Q: The target is the ribosomal processing cysteine protease Prp from Bacillota, possibly just one domain of it: MIIITVIRSDGVIKGFSVKGHAGFKPRGEDIICAAVSMLAQTALLGLGRYIKEGLSFSIDDDSGILKCALPGKLSDLEQIRAEAILETMMDGLKNLQKNYARHIRVFRRRWTPC

The starting design is a 76-residue minibinder: MIKFDVKNIKIEFEALAELFKLYSNQSPEEKRERANRYLALFEIAKEAVKDQSKEAEEEFDEAYEEFVKKIEEELS

A model of the two together, with the target as the first chain:
Amino acid sequence: MIIITVIRSDGVIKGFSVKGHAGFKPRGEDIICAAVSMLAQTALLGLGRYIKEGLSFSIDDDSGILKCALPGKLSDLEQIRAEAILETMMDGLKNLQKNYARHIRVFRRRWTPC
Amino acid sequence: MIKFDVKNIKIEFEALAELFKLYSNQSPEEKRERANRYLALFEIAKEAVKDQSKEAEEEFDEAYEEFVKKIEEELS
Repeated sequence: MIIITVIRSDGVIKGFSVKGHAGFKPRGEDIICAAVSMLAQTALLGLGRYIKEGLSFSIDDDSGILKCALPGKLSDLEQIRAEAILETMMDGLKNLQKNYARHIRVFRRRWTPC
Repeated sequence: MIKFDVKNIKIEFEALAELFKLYSNQSPEEKRERANRYLALFEIAKEAVKDQSKEAEEEFDEAYEEFVKKIEEELS
């Protein structure tokens, strides 16, 4: 099962993580893993192009874990671009969950200051 | 530097085209708007891949063109 955790504050995505896709089907035959990989990788790429400083991310190929966190301060333009990128990614991931609930799960968490 | 891994790009775009077909109960306007958001997202990736290598750009573009074609067929 792929586990996606999304952190939001007042409706705004602050970060996300993707893990646990191994064990559904052999590598290269898992269309759910392929779609998730494309959505998440493209979102990270877009964030990296538009956010000047403070984007935090890690990709661990051995564990299959991807994490991303936005910086605490974004310019107005950076925020608009980040929201457009991340909400498009989330729309795709939620659609996958709706159709493949046994293989992908999206969890929502509230951002906590501490 | 974030690099795009084009190793499985054809399969990944094929999976996304299938994902797009799975949206149910959407109006023609919603479908077009969603398609535009996907295309805008992947135009960002297309531009970023240009900076990696000529080979990566060519592989991405080939798969992306097929994706765009499938999305446009779905809108008709």

How does it sit on the target?

A: All structures and binding effects here are computed, and would need experiments to confirm them. The binder uses an opening loop and two helices. Its Phe4, Ile9, Glu12, Phe13, Leu16 and Phe42 gather around target Met38, while its Leu19 and Tyr23 meet the target helix bearing Asp91 and Asn95. Binder Arg34 and Asp51 form salt bridges with target Asp91 and Arg49, respectively.

Q: The first candidate combines I11A and S24D. Binder Ile11 grazes target Gly28 and Ala34, and binder Ser24 grazes target Lys98. Is predicted affinity enhanced?

A: Yes, it is enhanced. Ala11 only brushes target Ala34, but Asp24, in the loop between the helices, forms a salt bridge with target Lys98. That pairing may explain the gain, though neither substitution is tested alone. Both enter the working design, the baseline for comparison.

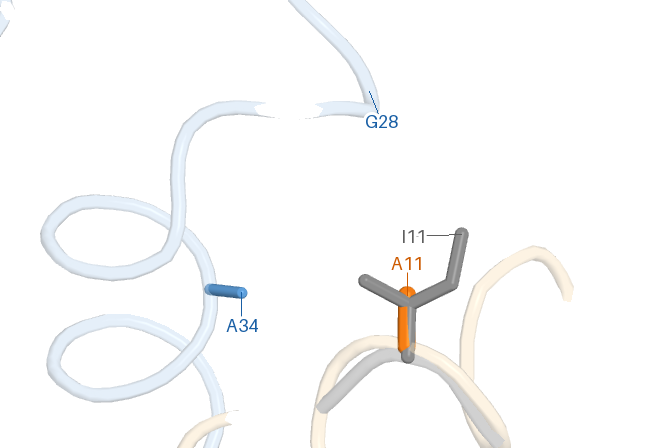
I11A near target Gly28 and Ala34, with the old side chain gray, the new one orange and target residues blue. Here and below, any dashes link polar atoms that lie close in one sampled model; a bond that most other predictions lack is treated as absent in the text.

Q: In the binder's first helix, Phe13 rests on target Met38, and Leu16 on target Ala35, Met38 and Leu39. Does F13Y with L16I favour binding?

A: The pair strongly disfavours predicted binding. Both positions keep their partners, so the contacts do not explain the drop.

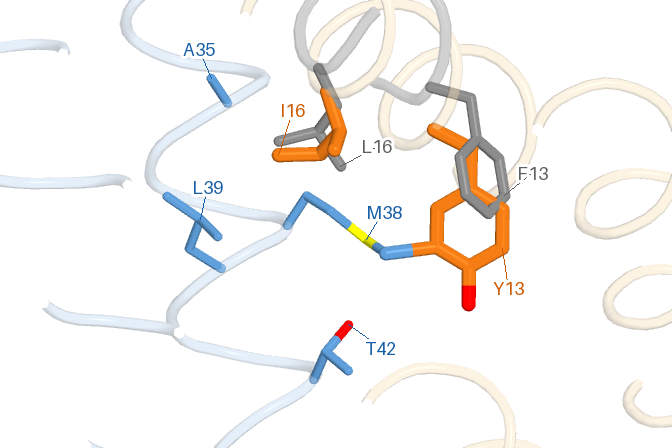
F13Y and L16I with target Ala35, Met38, Leu39 and Thr42.

Q: Lys3, in the binder's opening loop, hardly reaches target Gln41 and Leu45. Does K3Y strengthen binding?

A: No, predicted binding gets weaker. Tyrosine retains only a glancing contact with target Gln41. Such marginal contacts offer no clear explanation.

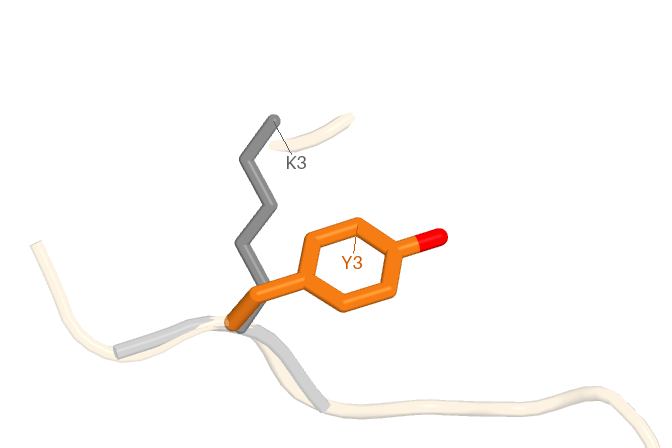
K3Y, with no target residue close enough to draw.

Q: R34N replaces the second-helix arginine that pairs with target Asp91. Is affinity enhanced over the working design?

A: No, computed affinity is diminished. Short, neutral asparagine makes no lasting contact, and the first helix loses some packing on target Ala35 and Met38. New contacts from binder Leu19 and Tyr38 apparently cannot make up for this and the missing bridge.

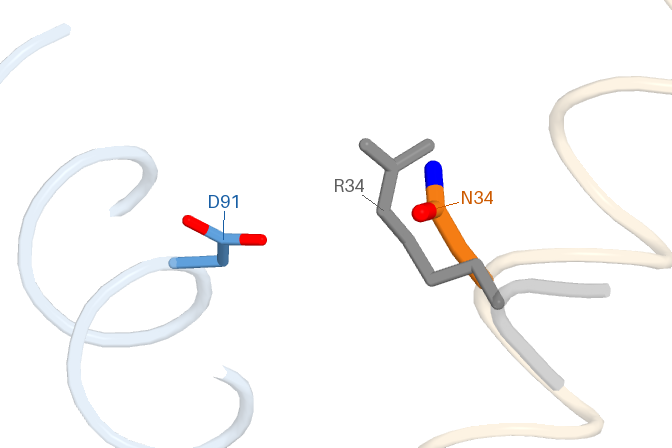
R34N with target Asp91.

Q: Nearby, binder Arg37 lies against target Thr88 in the working design. Does R37K favour or disfavour binding?

A: It greatly disfavours modelled binding. Lysine keeps the charge but scarcely reaches target Thr88, and binder Ala15 and Leu16 lose contacts while others appear elsewhere. Arginine's shape may help set the pose.

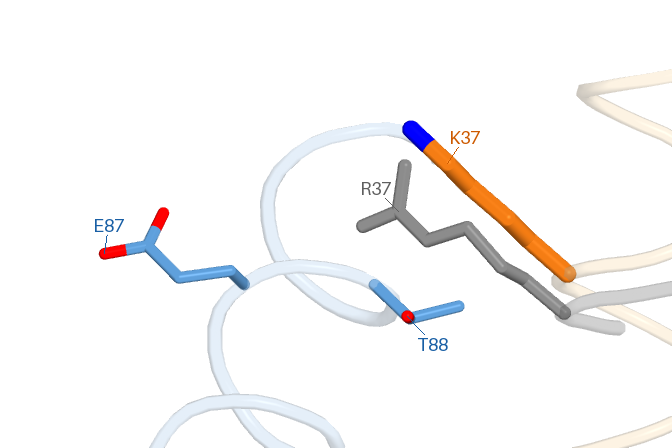
R37K with target Glu87 and Thr88.

Q: Does R34K, again at the bridge to target Asp91, strengthen binding?

A: No, binding is predicted to weaken. The bridge survives, but binder Leu19 loses its hold on target Gly92 and Asn95. Charge alone seems insufficient here, and arginine's reach may matter too.

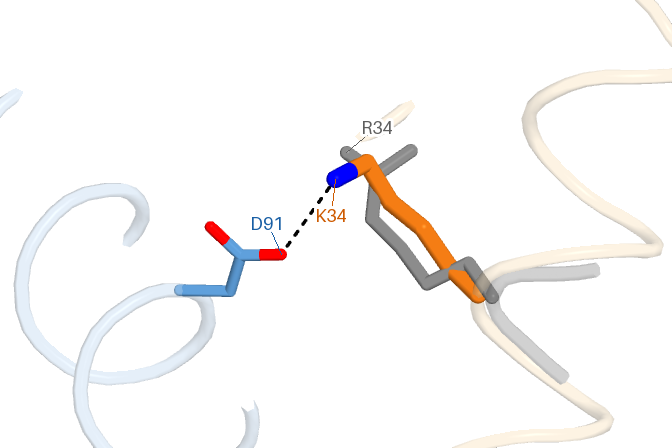
R34K with target Asp91.

Q: Tyr23, in the binder's connecting loop, hydrogen-bonds to target Asp91 and the backbone of target Asp91 and Gly92, and leans on target Asp91 and Asn95. Does Y23F enhance affinity?

A: No, expected affinity is diminished. Without the hydroxyl, the ring has no stable contact. Binder Tyr38 picks up hydrogen bonds to the same two residues, but apparently cannot replace the loop's anchor.

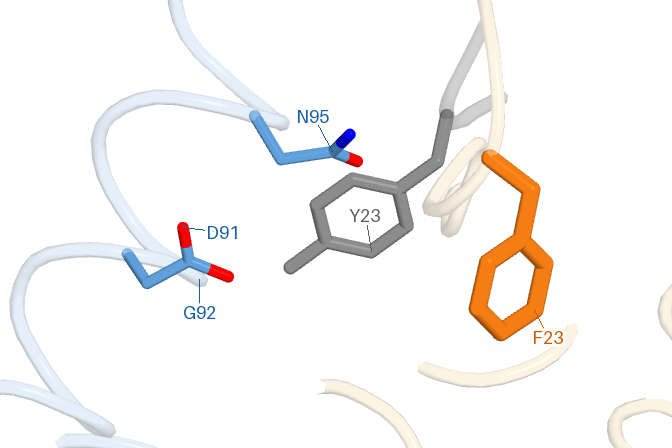
Y23F with target Asp91, Gly92 and Asn95.

Q: Binder Glu12 touches target Ala34 and Met38 and hydrogen-bonds to target Ser37, while binder Arg34 pairs with target Asp91. How does E12N with R34A affect binding?

A: It strongly disfavours predicted binding. Asn12 keeps the packing but loses the hydrogen bond, and Ala34 on the binder cannot form the bridge. Losing two polar anchors is a plausible cause, with their shares unknown.

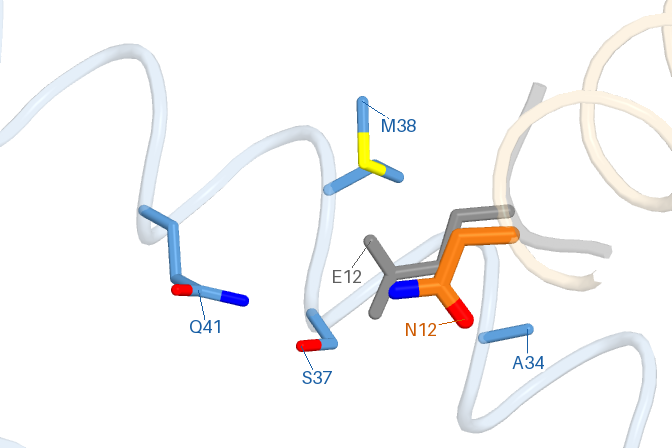
E12N with target Ala34, Ser37, Met38 and Gln41.

Q: Binder Asp24 pairs with target Lys98. Does D24W strengthen binding?

A: No, computed binding gets much weaker. Tryptophan finds no steady partner, and binder Leu19 loses target Gly92 and Asn95. This suggests a small acid suits the spot beside the lysine better than a bulky ring.

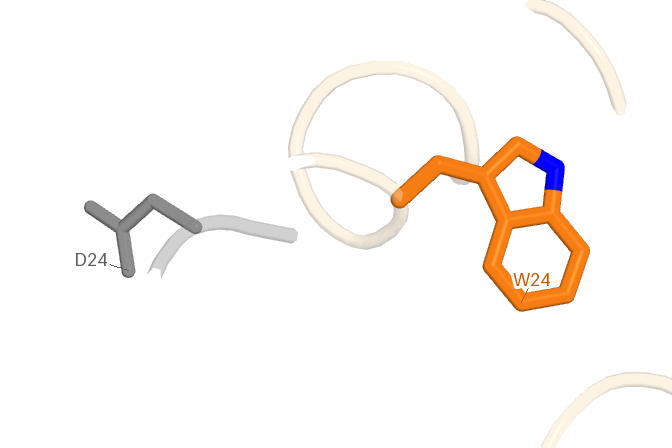
D24W, with the old binder laid onto the new pose and no target residue close enough to draw.

Q: Binder Ala11 brushes target Ala34, and Phe42, in the binder's second helix, sits against target Met38 and Thr42. Does A11M with F42W enhance affinity?

A: No, predicted affinity is greatly diminished. Met11 reaches target Asp30 and Trp42 keeps its partners, but binder Ile9 and Leu16 lose packing and binder Asp24 loses its bridge. Added bulk at either position may shift the binder.

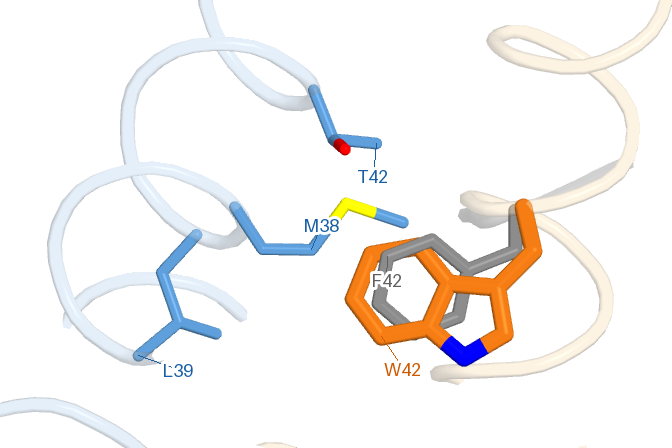
F42W with target Met38, Leu39 and Thr42.

Q: Does F42Y alone, at that same contact with target Met38 and Thr42, favour binding?

A: It disfavours modelled binding. Tyrosine adds hydrogen bonds to target Thr42 and the backbone of target Met38 and Leu39, yet binder Leu16 loses target Ala35 and Met38. Accommodating the hydroxyl probably costs more than those bonds return.

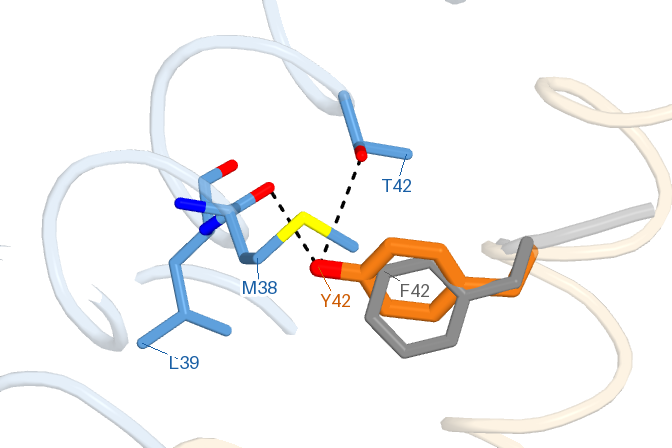
F42Y with target Met38, Leu39 and Thr42.

Q: In the binder's first helix, Ala15 nestles against target Ile31, Ala34 and Ala35. Its Leu19 contacts target Gly92, Asn95 and Leu96, with a backbone hydrogen bond to that asparagine. Does A15V with L19F strengthen binding?

A: No, predicted binding gets far weaker. Val15 keeps only target Ile31, while Phe19 now meets target Ile31, Ala35, Leu96 and Tyr100. Binder Glu12 and Leu16 also lose contacts, so the larger side chains may prop the helix away.

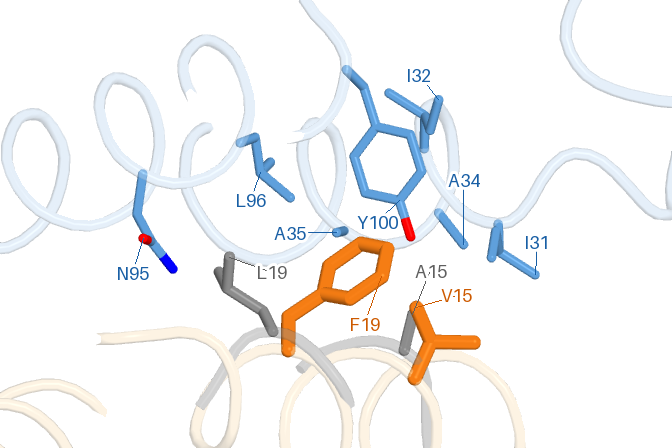
A15V and L19F with target Ile31, Ala34, Ala35, Asn95, Leu96 and Tyr100.

Q: Binder Phe13 rests on target Met38. Does the F13I candidate show enhanced affinity?

A: No, computed affinity is diminished. Isoleucine still touches the methionine, but binder Ile9 and Leu16 no longer do. The phenyl ring may support this hydrophobic cluster better than a branched side chain.

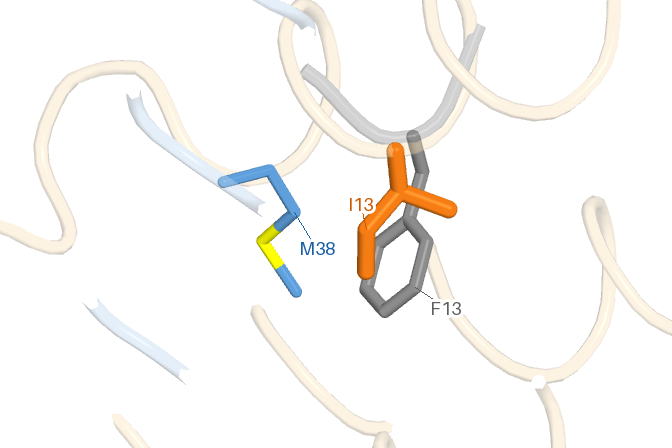
F13I with target Met38.

Q: Ala48, in the binder's second helix, lies against target Leu45. Does A48L favour or disfavour binding?

A: It heavily disfavours predicted binding. No reliable bound arrangement emerges, so new contacts cannot be read. Leucine may be too large for this close approach.

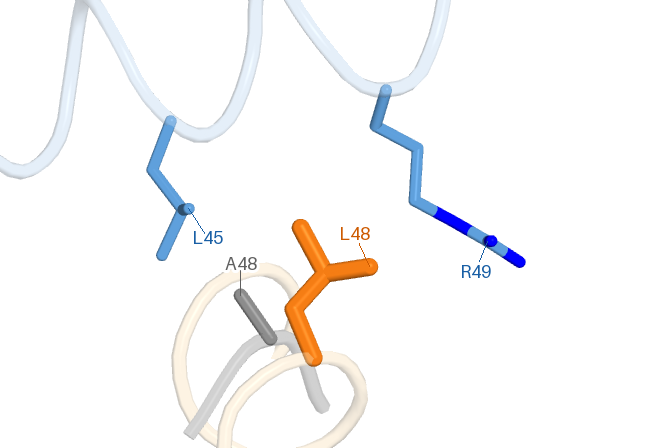
A48L with target Leu45 and Arg49.

Q: Binder Leu19 meets target Gly92, Asn95 and Leu96, and binder Phe42 meets target Met38 and Thr42. Does L19V with F42I strengthen binding?

A: No, expected binding stays about the same, and neither substitution is kept. Val19 retains target Gly92, Leu96 and the backbone hydrogen bond, while Ile42 only skims target Met38. New packing of binder Ile44 and Ala45 on target Gly46 and Thr42 may compensate.

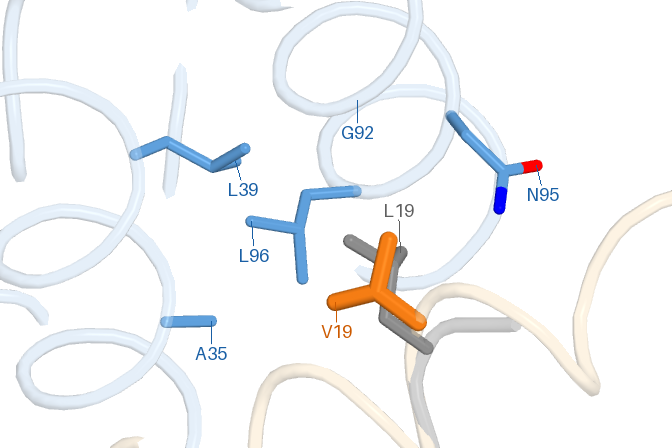
L19V with target Ala35, Leu39, Gly92, Asn95 and Leu96.

Q: Binder Phe13 touches target Met38, and binder Leu41 fits against target Thr42, Ile85 and Thr88. Does F13I with L41S enhance affinity?

A: No, modelled affinity is sharply diminished, and the binder cannot be placed reliably. F13I alone costs less, suggesting that small, polar serine adds damage by removing leucine's hydrophobic packing.

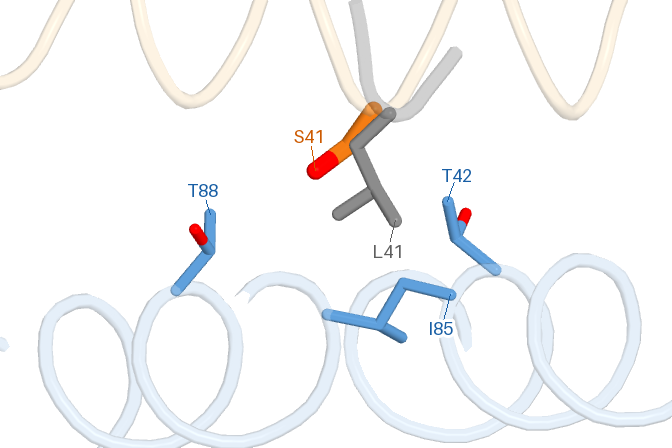
L41S with target Thr42, Ile85 and Thr88.

Q: Does L19Y, replacing the leucine beside target Gly92, Asn95 and Leu96, favour binding?

A: It strongly disfavours computed binding. Tyrosine reaches target Ile31, Ile32, Ala35 and Tyr100 and hydrogen-bonds to the target Ile32 backbone. However, it leaves target Gly92, and binder Tyr23 loses its bond there. Like phenylalanine, it seems too bulky for leucine's place.

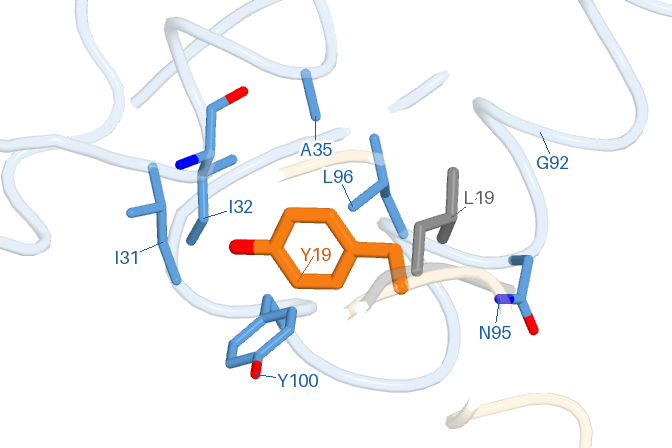
L19Y with target Ile31, Ile32, Ala35, Gly92, Asn95, Leu96 and Tyr100.

Q: In the working design's opening loop, Phe4 contacts target Met38, Gln41 and Leu45. Does F4M strengthen binding?

A: Yes, it strengthens predicted binding and joins the working design. Methionine keeps those partners and adds target Thr42. Phenylalanine also reaches that threonine in the starting design, so a better fit by the flexible chain is likelier than one decisive contact.

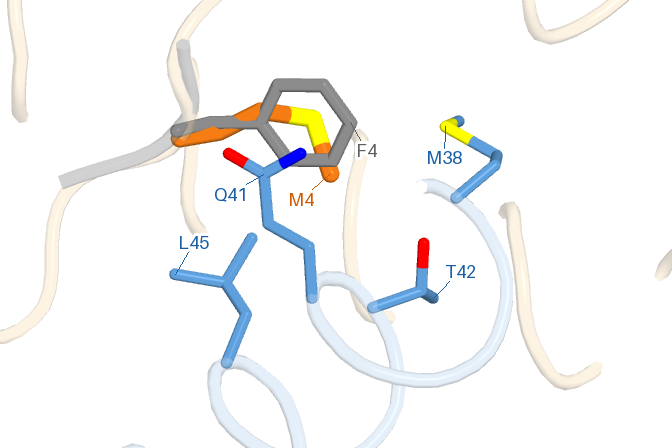
F4M with target Met38, Gln41, Thr42 and Leu45.

Q: Binder Asn25, in the connecting loop, has no stable target contact, and binder Ala48 touches target Leu45. Does N25K with A48T enhance affinity?

A: No, predicted affinity is comparable, and the pair is not kept. Lys25 stays free and Thr48 retains target Leu45. Binder Ile44 gains target Arg49 as binder Met4 loses target Thr42. Threonine appears small enough to fit where leucine does not.

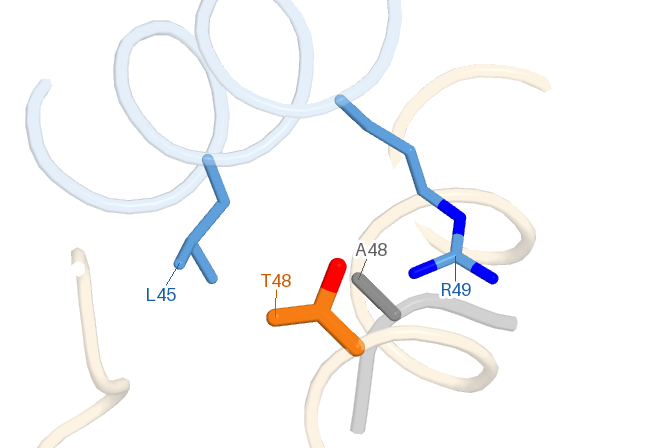
A48T with target Leu45 and Arg49.

Q: Which design comes out best overall?

A: The one carrying F4M, I11A and S24D, with a confidently modelled interface and far better predicted binding than the start: MIKMDVKNIKAEFEALAELFKLYDNQSPEEKRERANRYLALFEIAKEAVKDQSKEAEEEFDEAYEEFVKKIEEELS

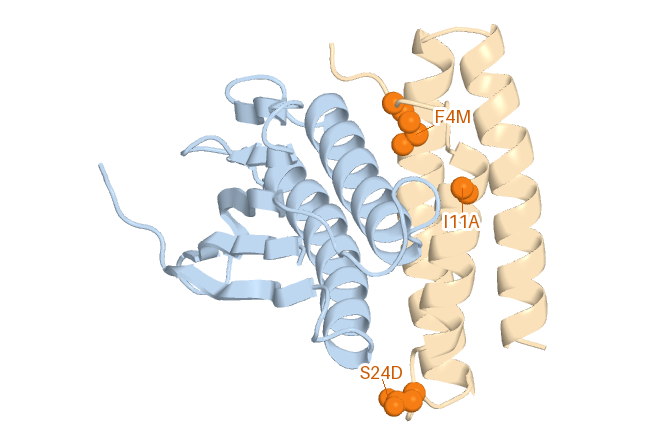
The final complex, with the target pale blue, the binder pale orange and the changed side chains as orange spheres.

Q: What does this target want from a binder?

A: The predictions favour hydrophobic packing around target Met38, Thr42 and Leu45, supplied by flexible Met4 along with Phe13, Leu16, Leu41 and Phe42 on the binder. They also favour specific polar partners: binder Tyr23 and Arg34 for target Asp91, and binder Asp24 for target Lys98. Arginine is preferred to lysine at binder positions 34 and 37.

They favour a small residue at binder position 48, probably also at 15, and an aliphatic one at 19. Avoid aromatic rings at 19 and rings larger than phenylalanine at 42, where even extra hydrogen bonds come with lost neighbouring contacts and weaker predicted binding.